# Designing a minibinder against a DUF1273 family protein

The target is a DUF1273 family protein from Christensenella. Its site combines a helical face, carrying both charged and nonpolar side chains, with an exposed strand edge.

Target sequence: MSKETTCCFTGPRPHKLSFLQNEEFPQCVMLKKQLTEEILSKAVQFGCDTFLSGMARGVDMICAQLVIDLRSILHMPMRLVCVIPYAAQAKNWPAAEQERYREILSQAERKILVSREYTRSCIMERNRYMVDHSAHMVAVYGGGGGGTKYTLDYARRENLCISITDPYALDAYTRLK

Starting 79-residue minibinder: MRFRIENSGRSREDERNDRAFREFLRLLFDLLESGLSPEEVYEKAEEKMSKVSSDDKEFHRKLYKVFRLLYYAFFLERR

Folding the sequences together gives this model.
């Protein structure tokens, strides 16, 4: 796995960005179209062949699914690598989300487990691992604090090539500039 | 702002190529979803690619690569 051809993902979970709660919401459909374009740009224009997802709900799993779909539909040599902070990450999720999580993992090229059990630092360590092994990032970020901001700031300090989508400016009715 | 790139480490030409690639990709998805015939999609996509002013031959190959990937997937494998 070469850092120069590796792209990681970062973005909010559904509790931070409510339209992620249902992928059929218009804003989520628009976000997925934008992410598809960004992933294709990383794969074709920048030559990325490996994509790292932390497999949290929301942007992480959306992007992981997009990589799987593009690999299958376009027959591209794109590898999904799931970087899991601890073994029980999905344990308390709704059953449908747990099933989607397992299905995505079953199609990944590789699963990396940061910690067997939850620790106070395992989420941060997972995020740092992804940034440390990547030269590229696709981020969904529209401001504010939290884990996405921390990861994005770390990627900036590490000089990754970062594509940023502002999820609050996805349609003509929201952003006409 | 809808989209931006940070810390690319790239020249101004590379940044222009990045924008042109994304604009072409957006156009191509729009064409594929439009109901136009395969021939019309091909013609309009080729016209757009021919107007890209980059001197970088590798960049033009990448445009044609993404075009072929999506065109074949949409028109040849979905039928």
């Amino acid at each position: 796995m070469s850092k120069e051809t590796t792209c990681c993902f970062t973005g909010p979970r559904p509790h931070k960005l409510s339209f992620l709660q249902n992928e059929e919401f218009p804003q989520c459909v628009m976000l997925k179209k934008q992410l598809t374009e960004e992933i294709l740009s990383k794969a074709v224009q920048f030559g990325c062949d490996t994509f790292l997802s932390g497999m949290a709900r929301g942007v992480d799993m959306i992007c992981a699914q997009l990589v799987i779909d593009l690999r299958s539909i376009l027959h591209m040599p794109m590898r999904l690598v799931c970087v899991i902070p601890y073994a029980a990450q999905a344990k308390n999720w709704p059953a449908a989300e747990q099933e989607r999580y397992r299905e995505i993992l079953s199609q990944a090229e590789r699963k990396i487990l940061v910690s067997r059990e939850y620790t106070r630092s395992c989420i941060m360590e997972r995020n740092r691992y992804m940034v440390d092994h990547s030269a590229h990032m696709v981020a969904v970020y529209g401001g504010g604090g939290g884990g996405t901001k921390y990861t994005l700031d770390y990627a900036r300090r590490e000089n990754l090539c970062i594509s940023i989508t502002d999820p609050y400016a996805l349609d003509a009715y929201t952003r006409l500039k | 702002m809808r989209f931006r790139i940070e810390n690319s480490g790239r020249s101004r030409e590379d940044e222009r190529n990045d924008r042109a690639f994304r604009e072409f990709l957006r156009l191509l998805f729009d064409l594929l979803e439009s109901g136009l015939s395969p021939e019309e999609v091909y013609e309009k996509a080729e016209e757009k690619m021919s107007k890209v002013s980059s001197d970088d031959k590798e960049f033009h190959r990448k445009l044609y690569k993404v075009f072929r990937l999506l065109y074949y997937a949409f028109f040849l494998e979905r039928r």

All structures and outcomes here come from computation, and none from experiment. Each mutant is compared with the parent sequence, the best design so far. Edits are always in the binder, and three-letter names denote target residues unless marked otherwise.

## Phenylalanine 3 to aspartate, asparagine 17 to aspartate

Q: Phenylalanine 3, on the binder's strand, rests against Glu38 and Ser163, while asparagine 17, in helix 1, grazes Gln45. What do two aspartates do?

A: Predicted affinity is essentially unchanged, and the parent sequence stays. Aspartate 17 makes no lasting contact. Aspartate 3 hydrogen-bonds to Gln34, a gain perhaps offset by repulsion from Glu38.

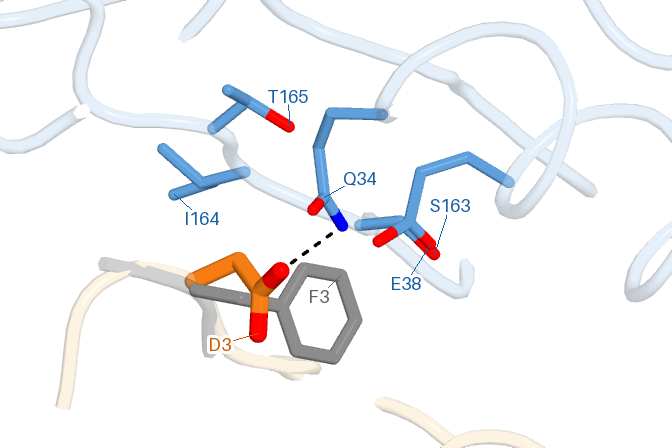
Phenylalanine 3 (gray) to aspartate (orange), with target residues including Gln34, Glu38 and Ser163 in blue. Only one of the repeated predictions is pictured each time, with dashes for its possible hydrogen bonds; the text counts only contacts that most of the models share.

## Glutamate 6 to alanine, arginine 10 to lysine, leucine 25 to arginine

Q: Glutamate 6 on the strand pairs with Arg156, arginine 10 in a loop touches Phe46, and leucine 25 in helix 1 meets Glu37 and Leu40. What follows from replacing them?

A: Predicted affinity decreases sharply. No reliable binding mode emerges, possibly because a salt bridge disappears and a charge lands beside nonpolar Leu40.

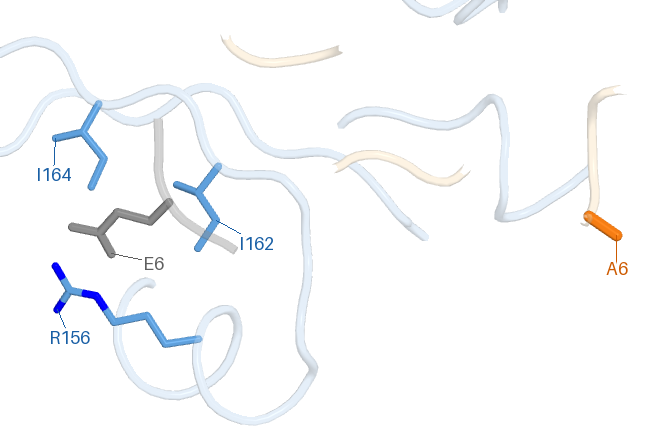
Glutamate 6 to alanine near Arg156, overlaid on the parent's pose.

## Arginine 10 to lysine, phenylalanine 29 to isoleucine, glutamate 77 to asparagine

Q: Arginine 10 touches Phe46; phenylalanine 29 in helix 1 covers Thr36, Glu37 and Leu40; loop glutamate 77 hydrogen-bonds to His75. How do smaller residues fare?

A: They are predicted to destabilize the complex. Lysine still reaches Phe46, but isoleucine only brushes Glu37 and asparagine only brushes Ile73, suggesting that lost reach matters.

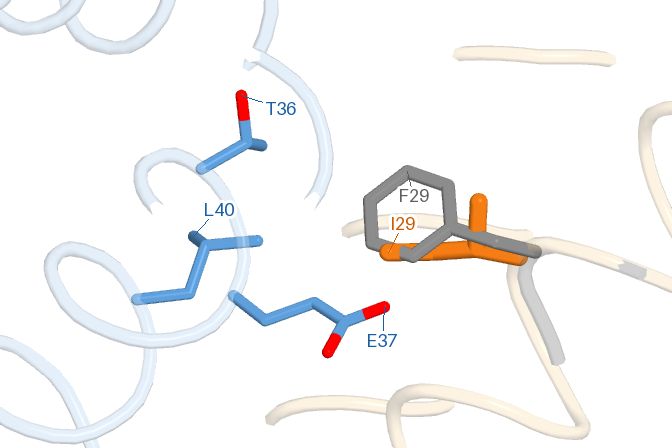
Phenylalanine 29 to isoleucine beside Thr36, Glu37 and Leu40.

## Arginine 2 to histidine, leucine 69 to isoleucine

Q: Loop arginine 2 bonds backbone to backbone with Asp166, and leucine 69 in helix 3 contacts Met76. What happens with histidine and isoleucine?

A: Predicted affinity decreases. The backbone bond survives, and isoleucine moves to Ile73 and Leu74. Helix 3 and the following loop lose other contacts, which may outweigh new hydrogen bonds to Asn159 and Leu160.

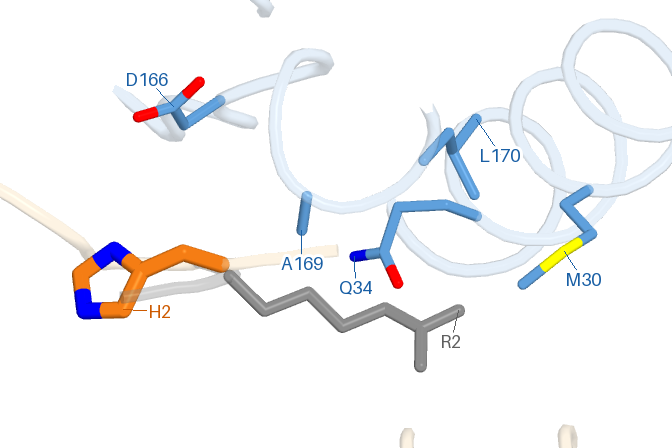
Arginine 2 to histidine near Gln34 and Asp166.

## Glutamate 6 to isoleucine, arginine 22 to glutamate, arginine 26 to asparagine

Q: Glutamate 6 forms a salt bridge with Arg156, as helix 1 arginines 22 and 26 do with Glu38 and Glu37. What if all three change?

A: The mutant is predicted to destabilize the complex greatly. Its placement is uncertain, plausibly because three salt bridges go and glutamate 22 would face an acidic patch.

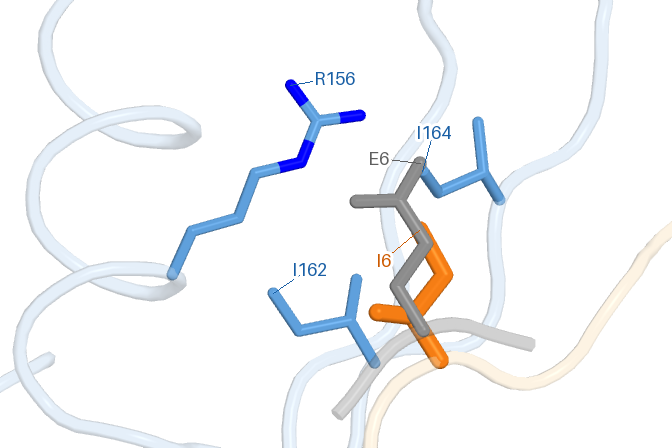
Glutamate 6 to isoleucine beside Arg156, Ile162 and Ile164.

## Isoleucine 5 to aspartate, glutamate 33 to aspartate, leucine 69 to isoleucine

Q: Isoleucine 5 skims the target's strand, glutamate 33 in helix 1 pairs with Lys33, and leucine 69 contacts Met76. Where do these edits lead?

A: To a large decrease in predicted affinity. The Lys33 bridge persists, isoleucine 69 meets Leu74, and aspartate 5 has no stable contact. These modest shifts leave the size of the loss unexplained.

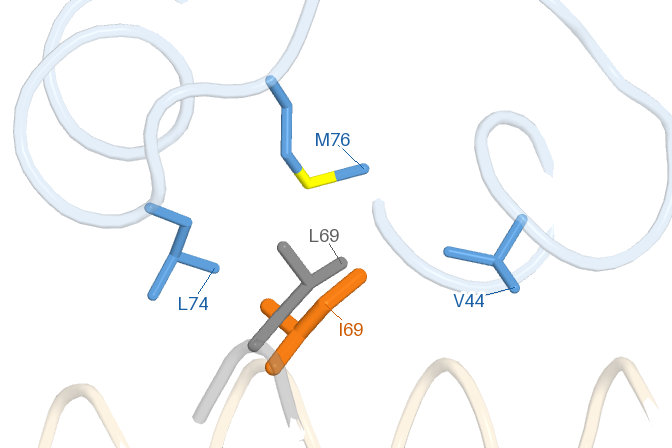
Leucine 69 to isoleucine near Val44, Leu74 and Met76.

## Phenylalanine 3 to serine, lysine 62 to glutamate

Q: Phenylalanine 3 lies against Glu38 and Ser163, and lysine 62 in helix 3 hydrogen-bonds to the Gln45 backbone. What do serine and glutamate bring?

A: They are predicted to stabilize the complex, and both enter the parent sequence. Serine hydrogen-bonds to Gln34 and Glu38, glutamate rests on Val44, and binder Asn7 and Arg10 gain bonds to the target's backbone. A small, neutral donor probably suits Glu38, though neither edit is tested alone.

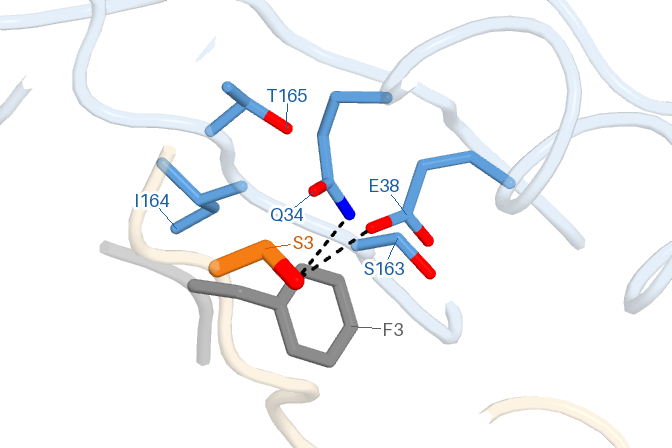
Phenylalanine 3 to serine beside Gln34, Glu38 and Thr165.

## Phenylalanine 21 to lysine, arginine 26 to lysine, glutamate 33 to glycine

Q: Along helix 1, phenylalanine 21 covers Leu40, Ser41, Val44 and Gln45, arginine 26 pairs with Glu37, and glutamate 33 with Lys33. How does this mutant compare?

A: Predicted affinity decreases steeply, and no dependable arrangement is found. Likely causes include a charge on a nonpolar patch and a glycine that forfeits a salt bridge.

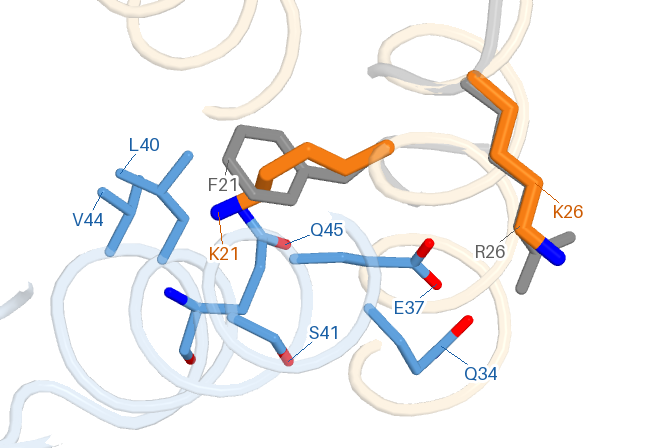
Phenylalanine 21 and arginine 26 to lysine near Glu37, Leu40 and Val44, overlaid on the parent's pose.

## Arginine 10 to leucine, arginine 22 to glutamate, glutamate 33 to glutamine

Q: Arginine 10 contacts Gln45 and Phe46, arginine 22 now bridges Glu37 and Glu38, and glutamate 33 pairs with Lys33. What does altering these charges do?

A: It is predicted to destabilize the complex severely. The binder cannot be placed reliably, and repulsion between glutamate 22 and the target's glutamates is a reasonable suspect.

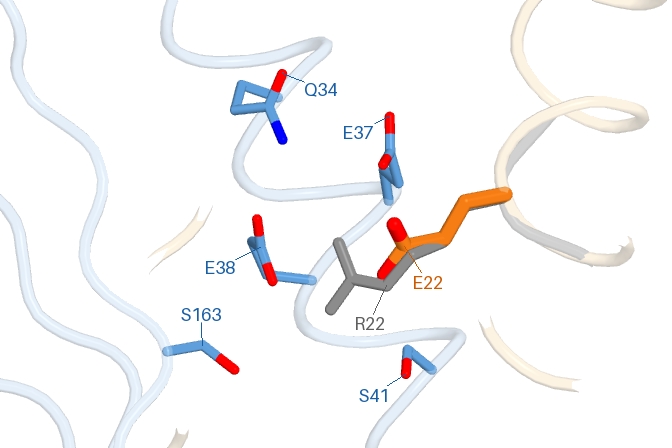
Arginine 22 to glutamate near Glu37 and Glu38, overlaid on the parent's pose.

## Methionine 1 to aspartate, leucine 69 to phenylalanine, leucine 70 to isoleucine

Q: Terminal methionine 1 nestles among residues including Met30, Leu31 and Leu170. In helix 3, leucine 69 meets Leu74 and leucine 70 grazes Leu40 and Ile73. Which way does this mutant go?

A: Predicted affinity decreases. Aspartate 1 finds no steady partner, while the other two positions change little in their contacts. Trading nonpolar packing for a charge may contribute.

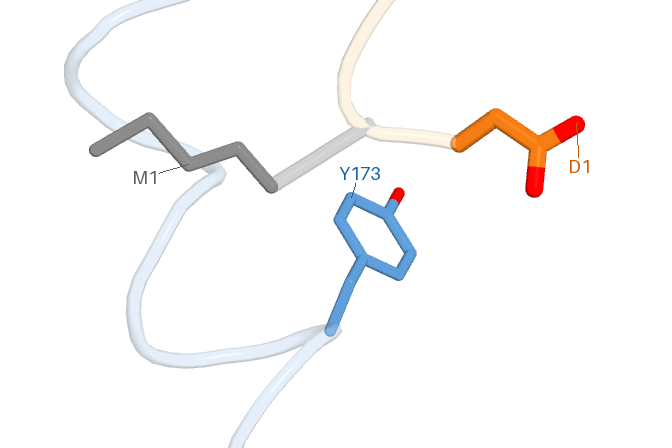
Methionine 1 to aspartate near Tyr173, with the old binder overlaid on the new pose.

## Methionine 1 to asparagine, arginine 10 to leucine, lysine 48 to glutamate

Q: Methionine 1 occupies that same patch, arginine 10 contacts Gln45 and Phe46, and lysine 48 in helix 2 has no steady partner. What is the result?

A: Predicted affinity increases, and all three edits join the parent sequence. Asparagine only brushes Ala169, but binder Arg2 gains contacts with Gln34 and Leu170, perhaps compensating for methionine. Leucine offers Phe46 a nonpolar partner. The individual contributions remain unresolved.

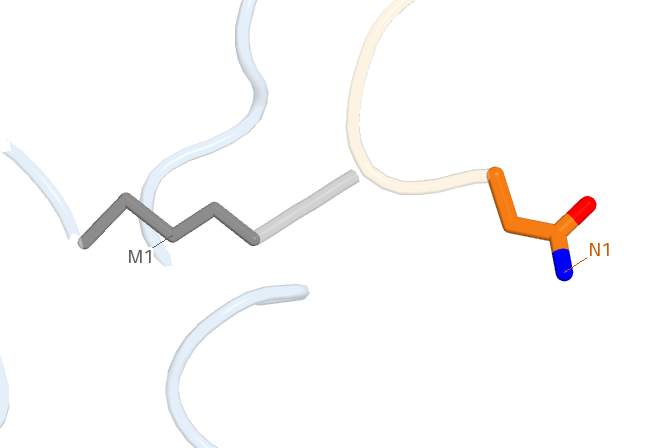
Methionine 1 to asparagine, with the old binder overlaid on the new pose and no target residue close enough to draw.

## Serine 53 to alanine, leucine 69 to tyrosine

Q: Loop serine 53 makes no lasting contact, and leucine 69 leans on Leu74. What do alanine and tyrosine change?

A: The pair is predicted to destabilize the complex. Alanine stays clear, tyrosine reaches Ile73, Leu74 and His75, and Gln45 gains a bond to binder Glu62 but loses binder Phe59. The bulkier ring may shift helix 3.

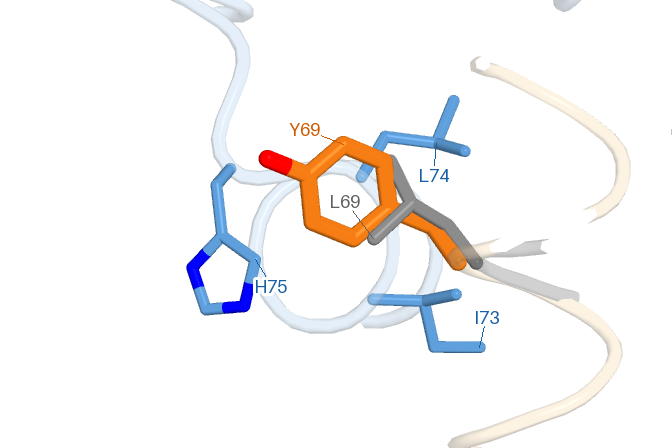
Leucine 69 to tyrosine beside Ile73, Leu74 and His75.

## Arginine 4 to tyrosine, arginine 22 to lysine, leucine 25 to alanine

Q: Strand arginine 4 bonds to the Ile164 backbone near like-charged Arg156; arginine 22 engages Glu37, Glu38 and Ser41; leucine 25 meets Glu37 and Leu40. How do the replacements fare?

A: Predicted affinity decreases greatly. Tyrosine keeps the Ile164 contacts, but lysine bridges only Glu38 and alanine loses touch with the target. Those losses probably outweigh any relief of repulsion.

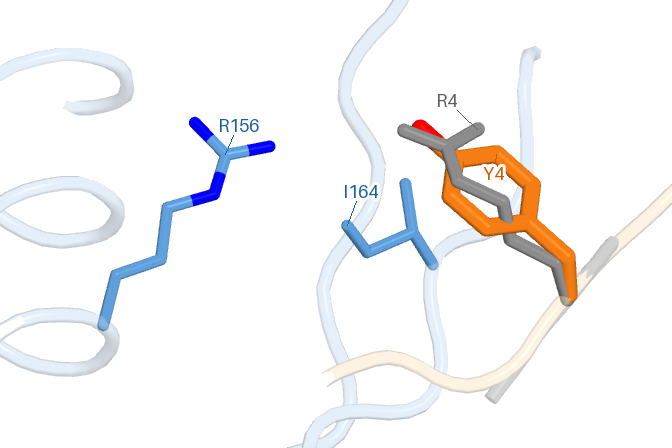
Arginine 4 to tyrosine beside Arg156 and Ile164.

## Arginine 22 to lysine, leucine 69 to tyrosine

Q: Arginine 22 holds both glutamates and Ser41, and leucine 69 touches Leu74. What happens when these two edits meet?

A: They are predicted to destabilize the complex strongly. Tyrosine contacts Leu74 and His75, while lysine lacks the Glu37 bridge and Ser41 hydrogen bond. The earlier tyrosine 69 mutant suffers less, suggesting that arginine's branched tip matters beyond its charge.

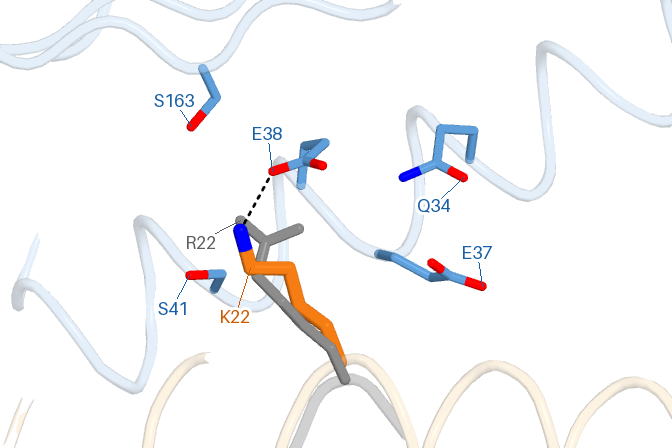
Arginine 22 to lysine beside Glu37, Glu38 and Ser41.

## Phenylalanine 21 to threonine, leucine 70 to tryptophan

Q: Phenylalanine 21 covers the patch around Leu40 and Val44, and leucine 70 grazes Leu40 and Ile73. What if one shrinks and the other grows?

A: Predicted affinity decreases sharply. Tryptophan gains contacts, including a hydrogen bond to Asp69, but threonine scarcely reaches Leu40 and Gln45. The added bulk apparently cannot replace the central ring.

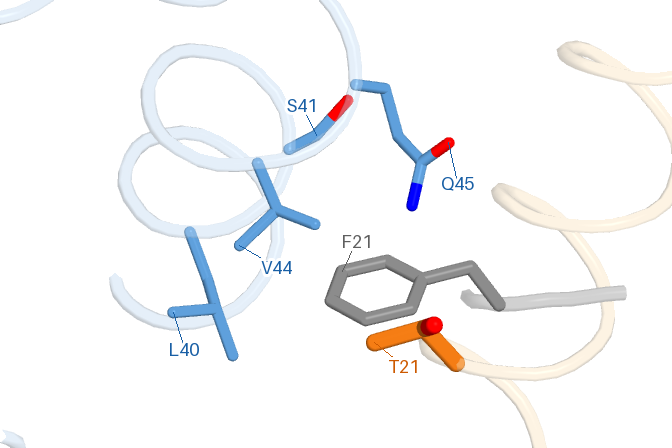
Phenylalanine 21 to threonine beside Leu40, Ser41, Val44 and Gln45.

## Serine 3 to tyrosine, arginine 4 to glutamate, arginine 22 to methionine

Q: Serine 3 bonds to Gln34 and Glu38, arginine 4 lies along Ile164, and arginine 22 bridges the glutamates. What does this combination do?

A: It is predicted to destabilize the complex greatly, with no trustworthy binding geometry. Methionine cannot form salt bridges, and tyrosine may disrupt serine's hydrogen-bond network.

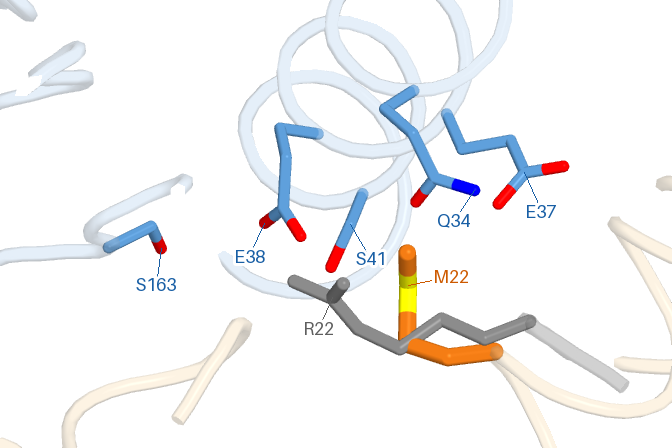
Arginine 22 to methionine beside Glu37, Glu38 and Ser41.

## What this target wants from a binder

The best design carries methionine 1 to asparagine, phenylalanine 3 to serine, arginine 10 to leucine, lysine 48 to glutamate and lysine 62 to glutamate. Its interface is confidently modelled, and its predicted affinity is far above the starting design's.

Final sequence: NRSRIENSGLSREDERNDRAFREFLRLLFDLLESGLSPEEVYEKAEEEMSKVSSDDKEFHRELYKVFRLLYYAFFLERR

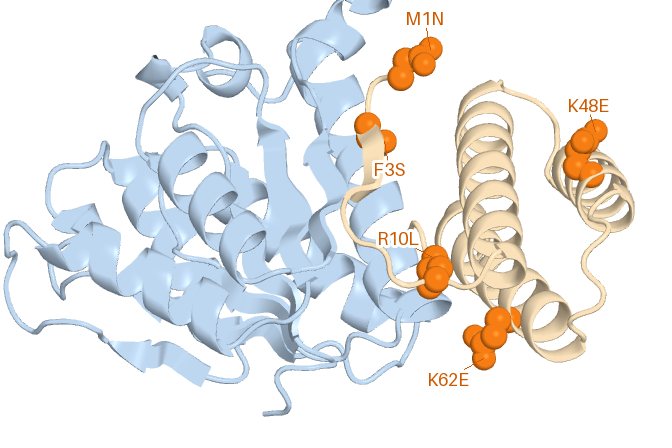
The final complex, with the target pale blue, the binder pale orange and changed side chains as orange spheres.

The predictions favor a binder whose N-terminal segment pairs with the backbone of Ile162, Ile164 and Asp166, with a small hydrogen-bond donor at position 3 and a glutamate at 6 facing Arg156. Leucine at 10 suits Phe46.

On helix 1, they favor large nonpolar side chains at 21, 25 and 29, arginines at 22 and 26 for the Glu37 and Glu38 patch, and glutamate at 33 for Lys33.

They argue against replacing arginine 22, even with lysine, and against shrinking or charging positions 21 and 25. Every mutant altering leucine 69 or 70 also loses predicted affinity. Because the edits come in groups, these preferences for single positions remain inferences.